Engineer: The target is a 4Fe4S-binding SPASM domain-containing protein from Paenibacillaceae.

Target sequence: MDDHKDMYDCPLLNRSLWMGDCYDINAVIQRMVKRSILQSLESELGFQVDLSRAEKVCPNCFHYNFKG

Starting minibinder: SEVRRMLIRFIKRLAPKARKHGISARAAVEYAKNYYEFLRRVLGEDDPEVRRVRNILEEYLSTVKSEDNAVEVLRELIRRIQ

In silico complex, binder last:
């Protein structure tokens, strides 16, 4: 029952998203890791994540917490 | 704690990515530690178990070598954290 605590409503993808996948997307934007790490997520989604749009949407998301 | 449980889940998913995409053992441990810090900020937990996990992560960052196998290091990290 507590599994939903790590699932976010993602305005970028318009679906529920595991917080670890959300972190990966933002980490790629912040150049902490290669974008290739998103390949498994993109396979599950059936499309590639639009990083240009993510850079505009994700910083305004309630779940955004990438201030280093 | 939730930080420990969620970090283990993340590391389990990180290991195959490290192998597939050539992420070094050091980079993988650093990425795991960065996610730990994210979880700590989001969940607001700071109990002895959370602090023990931090100490383990810092130990691995200081000792991991360039020739280490990223998958094996991450699996050992999971075992230590559990």

Analyst: All structures and binding effects here are computed, not measured.

Engineer: What does M6K+N34R+Y35F do?

Analyst: Computed binding goes down. In binder helix 1, Met6 rests against target Lys5 and Asp6, whereas lysine forms a salt bridge with Asp6 and touches target Met19. In helix 2, Arg34 adds a hydrogen bond to target Tyr23, and Phe35 keeps the tyrosine's packing. Binder His21 loses a hydrogen bond to target Ser36, but the contacts do not clearly explain the decline.

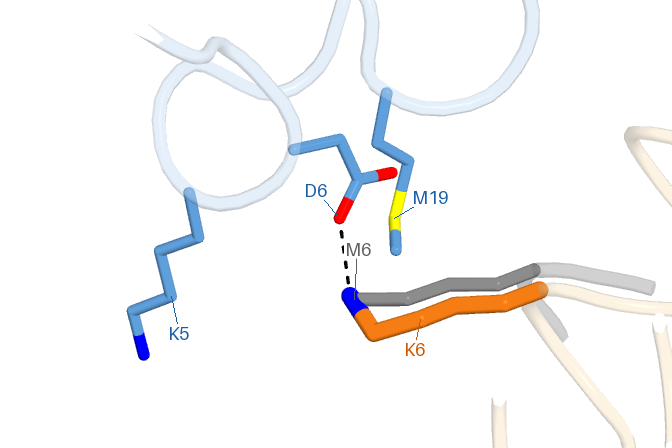
M6K near target Lys5, Asp6 and Met19, with the old side chain gray, the new one orange and target residues blue. Only one of the repeated predictions is pictured each time, with dashes for its possible hydrogen bonds; the discussion ignores those that don't recur across predictions.

Engineer: And M6N+H21L?

Analyst: This variant is predicted to bind better and becomes the baseline. In helix 1, Leu21 gives up histidine's hydrogen bonds but stays against target Ser36 and Ile37, which may suit a nonpolar neighbor. Asn6 only grazes the target, while binder Arg13 gains a salt bridge to target Asp21. Either change could be responsible.

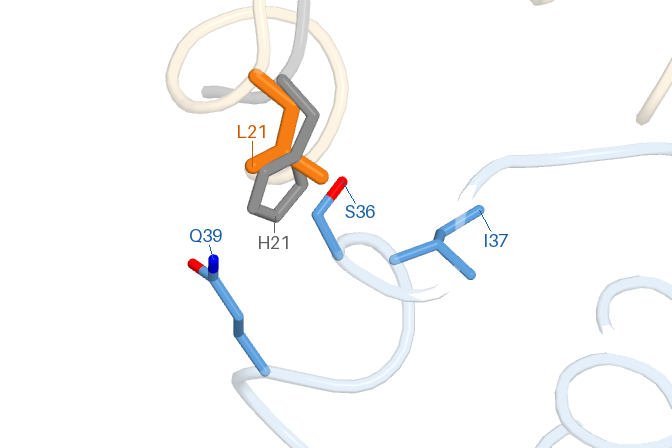
H21L beside target Ser36, Ile37 and Gln39.

Engineer: What about N6W+F10M+R13W?

Analyst: Computed binding drops sharply, and the binder cannot be placed reliably. In the baseline, Phe10 lies against target Trp18, Gly20 and Tyr23, and Arg13 pairs with target Asp21. Losing that ring and charge may contribute, as may the bulk added at position 6.

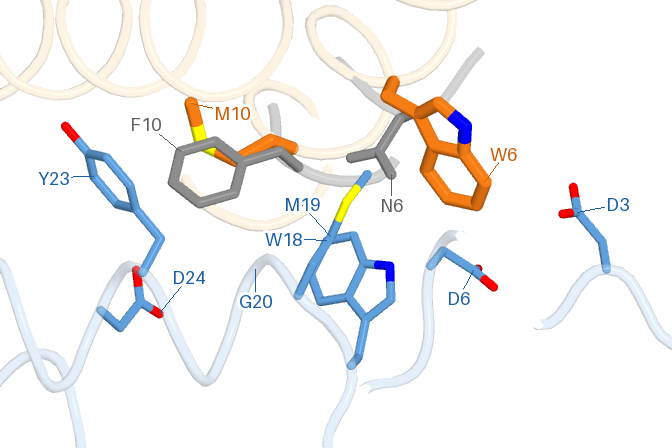
N6W+F10M near target Asp6, Trp18, Gly20 and Tyr23.

Engineer: How does N6M+R9N+L21Y fare?

Analyst: It is predicted to bind worse. Binder Met6 settles against target Asp6 and Met19, and Tyr21 reaches target Gln39. However, short, neutral Asn9 loses arginine's salt bridge to Asp6 and most of its contact with target Trp18, while binder Leu39 leaves Met19. These losses may outweigh the new packing.

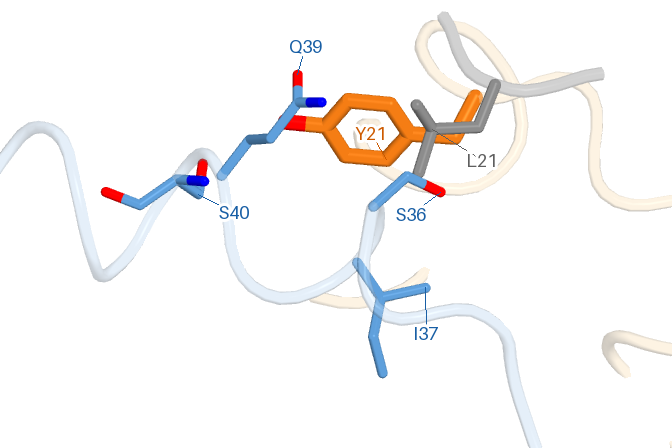
L21Y with target Ser36, Ile37, Gln39 and Ser40.

Engineer: What happens with R9K+L14V+F38L?

Analyst: It is predicted to be strongly deleterious, with no dependable bound structure. Binder Phe38, in helix 2, normally meets target Met19, Tyr23 and Asn65, which leucine may cover less well. Lys9 keeps its charge, and Leu14 only brushed target Ile37, but neither of those changes can be excused.

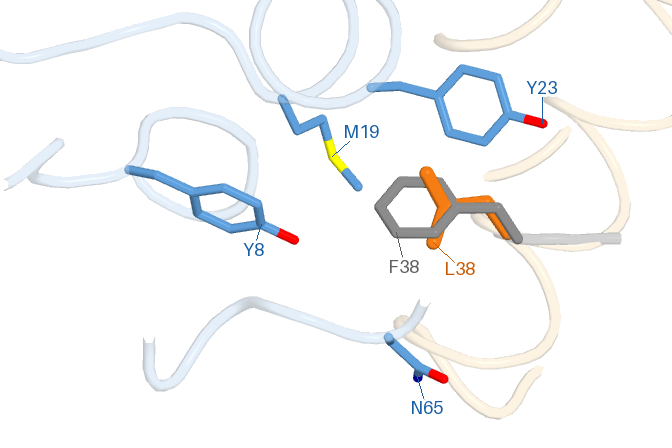
F38L overlaid on the baseline's pose, near target Tyr8, Met19, Tyr23 and Asn65.

Engineer: And Y35F+N55R+V73T?

Analyst: Computed binding falls steeply, leaving the docking uncertain. Binder Tyr35, which lies on target Gly20 and Tyr23, loses only its hydroxyl. Asn55 in helix 3 and Val73 in helix 4 have no lasting target contact, so the interface offers no clear explanation.

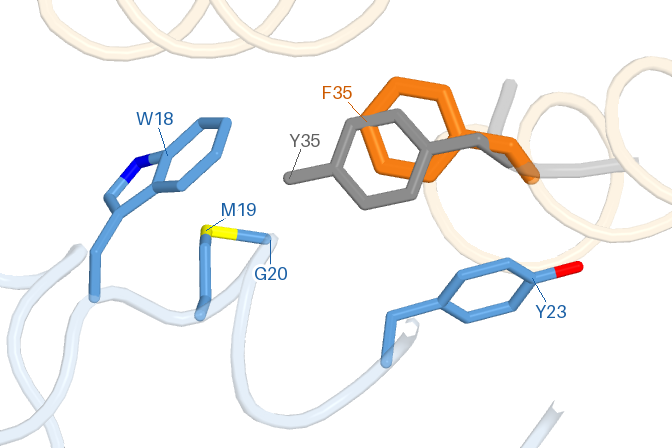
Y35F near target Trp18, Met19, Gly20 and Tyr23.

Engineer: What does R9N+Y35L give?

Analyst: It is expected to reduce affinity greatly, and no convincing complex emerges. The binder loses the arginine that pairs with target Asp6 and an aromatic ring over target Gly20. Glycine leaves the backbone exposed, which a flat ring may cover better than branched leucine.

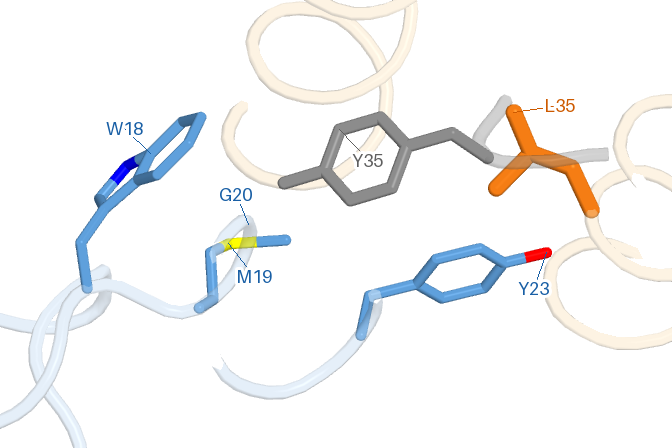
Y35L near target Trp18, Met19, Gly20 and Tyr23.

Engineer: How about F10E+V42L?

Analyst: The variant is predicted to bind far worse, without a settled position. Glu10 would replace aromatic packing with a negative charge near target Asp24, a plausible source of repulsion. The effect of enlarging binder Val42, beside target Asn65, cannot be separated out.

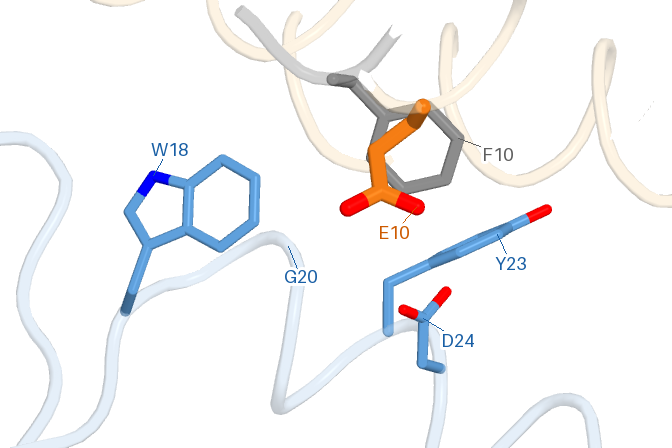
F10E among target Trp18, Gly20, Tyr23 and Asp24.

Engineer: And R5P+R9V+L14R?

Analyst: Computed binding goes far down, and the bound arrangement is unclear. All three sit in binder helix 1. Proline may disrupt the helix, valine cannot form Arg9's salt bridge, and Arg14 puts a charge where leucine may have supported the fold.

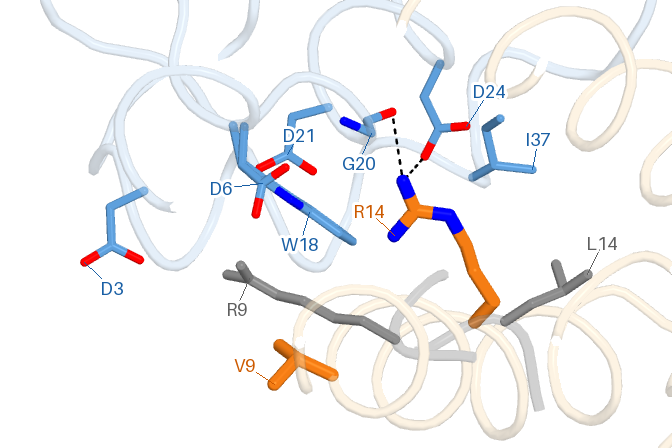
L14R+R9V near target Asp6, Trp18, Asp24 and Ile37.

Engineer: What comes of L21A+Y31W+V42L?

Analyst: A large loss of affinity is expected, with no trustworthy placement. Binder Tyr31, in helix 2, nestles among target Tyr23, Ala27, Val33 and Ile37 and hydrogen-bonds to target Asp24. Tryptophan is larger and lacks the hydroxyl, so it may fit poorly. Ala21 also offers less packing surface, and Leu42 remains a suspect.

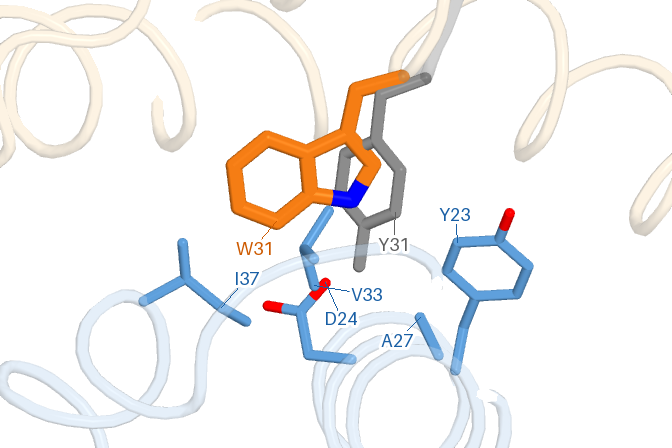
Y31W among target Tyr23, Asp24, Ala27, Val33 and Ile37.

Engineer: What about F10L+R13Q+L21S?

Analyst: It is predicted to be highly deleterious, and the complex is poorly defined. Helix 1 gives up its ring against target Trp18, its charge beside target Asp21 and its leucine against target Ile37. Any of these could matter.

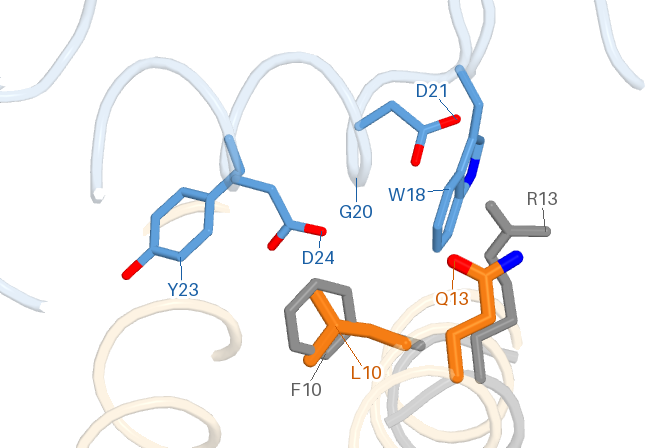
F10L+R13Q near target Trp18, Gly20, Asp21 and Tyr23.

Engineer: And E2M+L43F+G44K?

Analyst: Computed binding goes up, making this the new baseline. At the end of binder helix 2, Leu43 had no stable target contact. The larger Phe43 reaches target Met19, and binder Val42 now joins it. Enclosing that nonpolar side chain plausibly helps, although Met2 in helix 1 and Lys44 in the loop may contribute by grazing target Lys5 and Lys67, respectively.

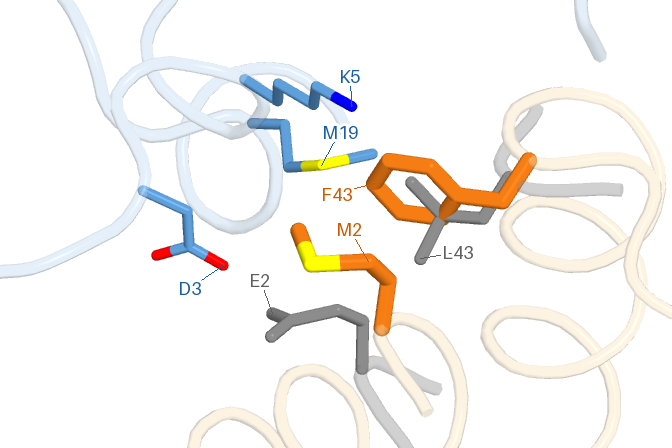
E2M+L43F near target Asp3, Lys5 and Met19.

Engineer: How does R9H+R13Y fare?

Analyst: It is predicted to bind much worse. Both new rings contact target Lys5 and Trp18, and Tyr13 hydrogen-bonds to that lysine, but the salt bridge to target Asp21 disappears. So do baseline hydrogen bonds from binder Lys20 to target Gln39 and from binder Tyr35 to target Gly20, along with binder Asn6's packing against target Met19. Arginine probably suits this acidic region because it offers both packing and positive charge.

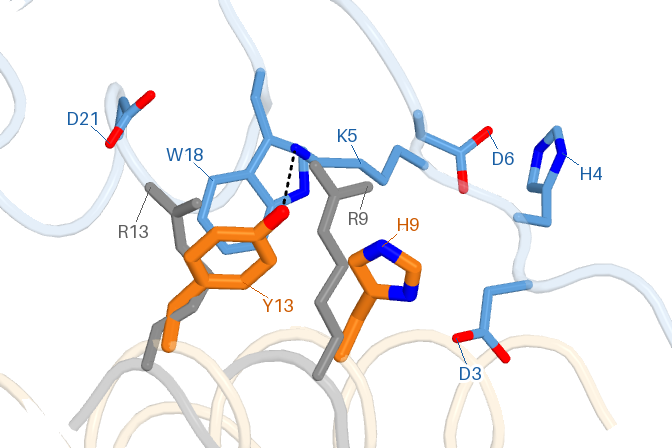
R13Y+R9H near target Lys5, Asp6, Trp18 and Asp21.

Engineer: What does R5K+L21F+L39E do?

Analyst: It is expected to reduce affinity. Binder Leu39 lay against target Met19, which glutamate scarcely reaches, and a charge probably suits that nonpolar patch poorly. Phe21 adds contact with target Gln39, while binder position 5 stays out of contact. Binder Asn6 also shifts off Met19, and Tyr35 loses its hydrogen bond to the target.

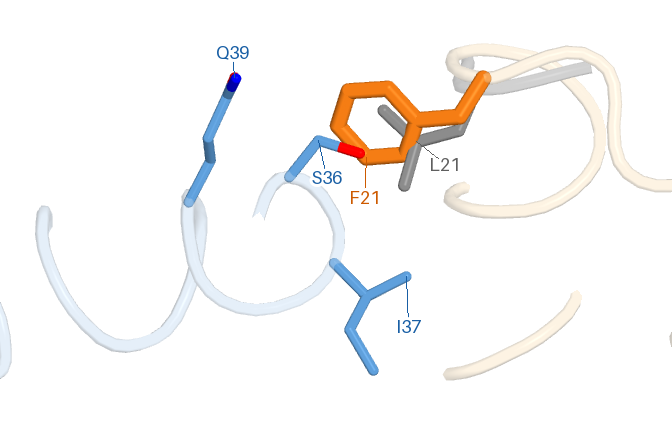
L21F beside target Ser36, Ile37 and Gln39.

Engineer: And K17F+N34Q+F38L?

Analyst: Computed binding goes down substantially. Binder Lys17 formed a salt bridge with target Asp24 and leaned on target Ile37, and phenylalanine does neither. Gln34 loosens contact with target Met32, while Leu38 keeps target Tyr23 but trades Met19 for Asn65. The lost charge pair and thinner cover over Met19 are likely contributors.

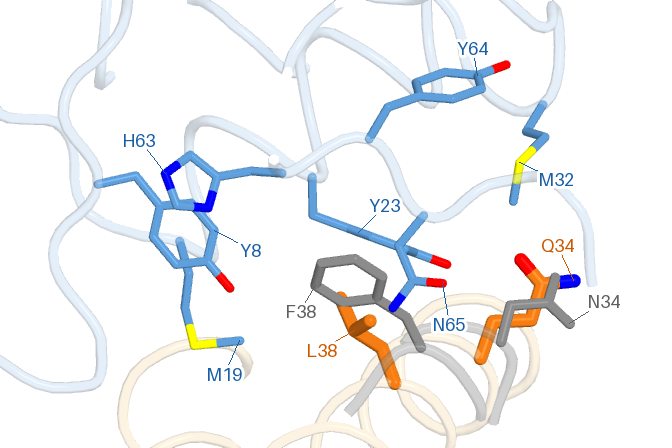
F38L+N34Q near target Met19, Tyr23, Met32 and Asn65.

Engineer: What about R19E+Y35F+E67S?

Analyst: It is predicted to be roughly neutral, so the baseline stays. Binder positions 19 and 67 make no steady contact. Phe35 loses the hydrogen bond to target Gly20's backbone but retains the ring's packing. The hydroxyl therefore looks dispensable here, though new contacts, including a hydrogen bond from binder Asn6 to target Trp18, may compensate.

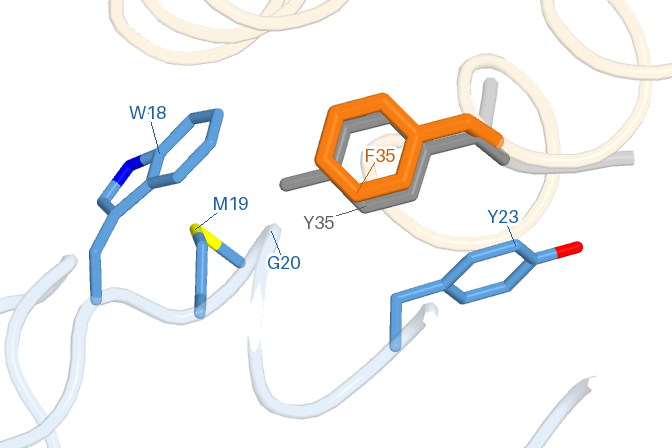
Y35F beside target Trp18, Met19, Gly20 and Tyr23.

Engineer: Which design comes out best?

Analyst: The one carrying E2M+M6N+H21L+L43F+G44K, which has a confidently modelled interface and is predicted to bind better than the start.

Its sequence: SMVRRNLIRFIKRLAPKARKLGISARAAVEYAKNYYEFLRRVFKEDDPEVRRVRNILEEYLSTVKSEDNAVEVLRELIRRIQ

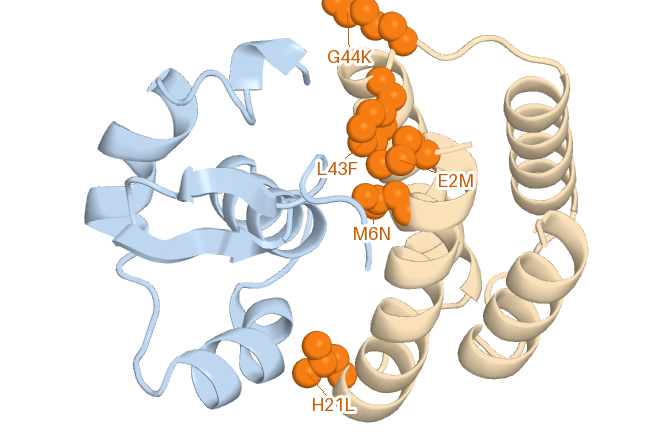
The final complex, with the target pale blue, the binder pale orange and side chains that differ from the start as orange spheres.

Engineer: What does this target want from a binder?

Analyst: Because the changes come in groups, individual roles are inferred. The predictions favor aromatic rings at binder positions 10 and 35 over target Gly20 and Tyr23, with binder Tyr31 both packing and hydrogen-bonding nearby. They favor long, positive side chains along binder helix 1: Arg9 against target Trp18, Arg13 at target Asp21 and Lys17 at target Asp24. They also favor surrounding target Met19 with the binder's nonpolar Phe38, Leu39, Val42 and Phe43, and keeping binder Asn6 together with Leu21, which meets target Ile37.

Variants that remove those positive charges, replace the central rings with aliphatic side chains, enlarge Tyr31 or put glutamate at binder position 10 or 39 are all predicted to bind worse, even when they gain contacts elsewhere.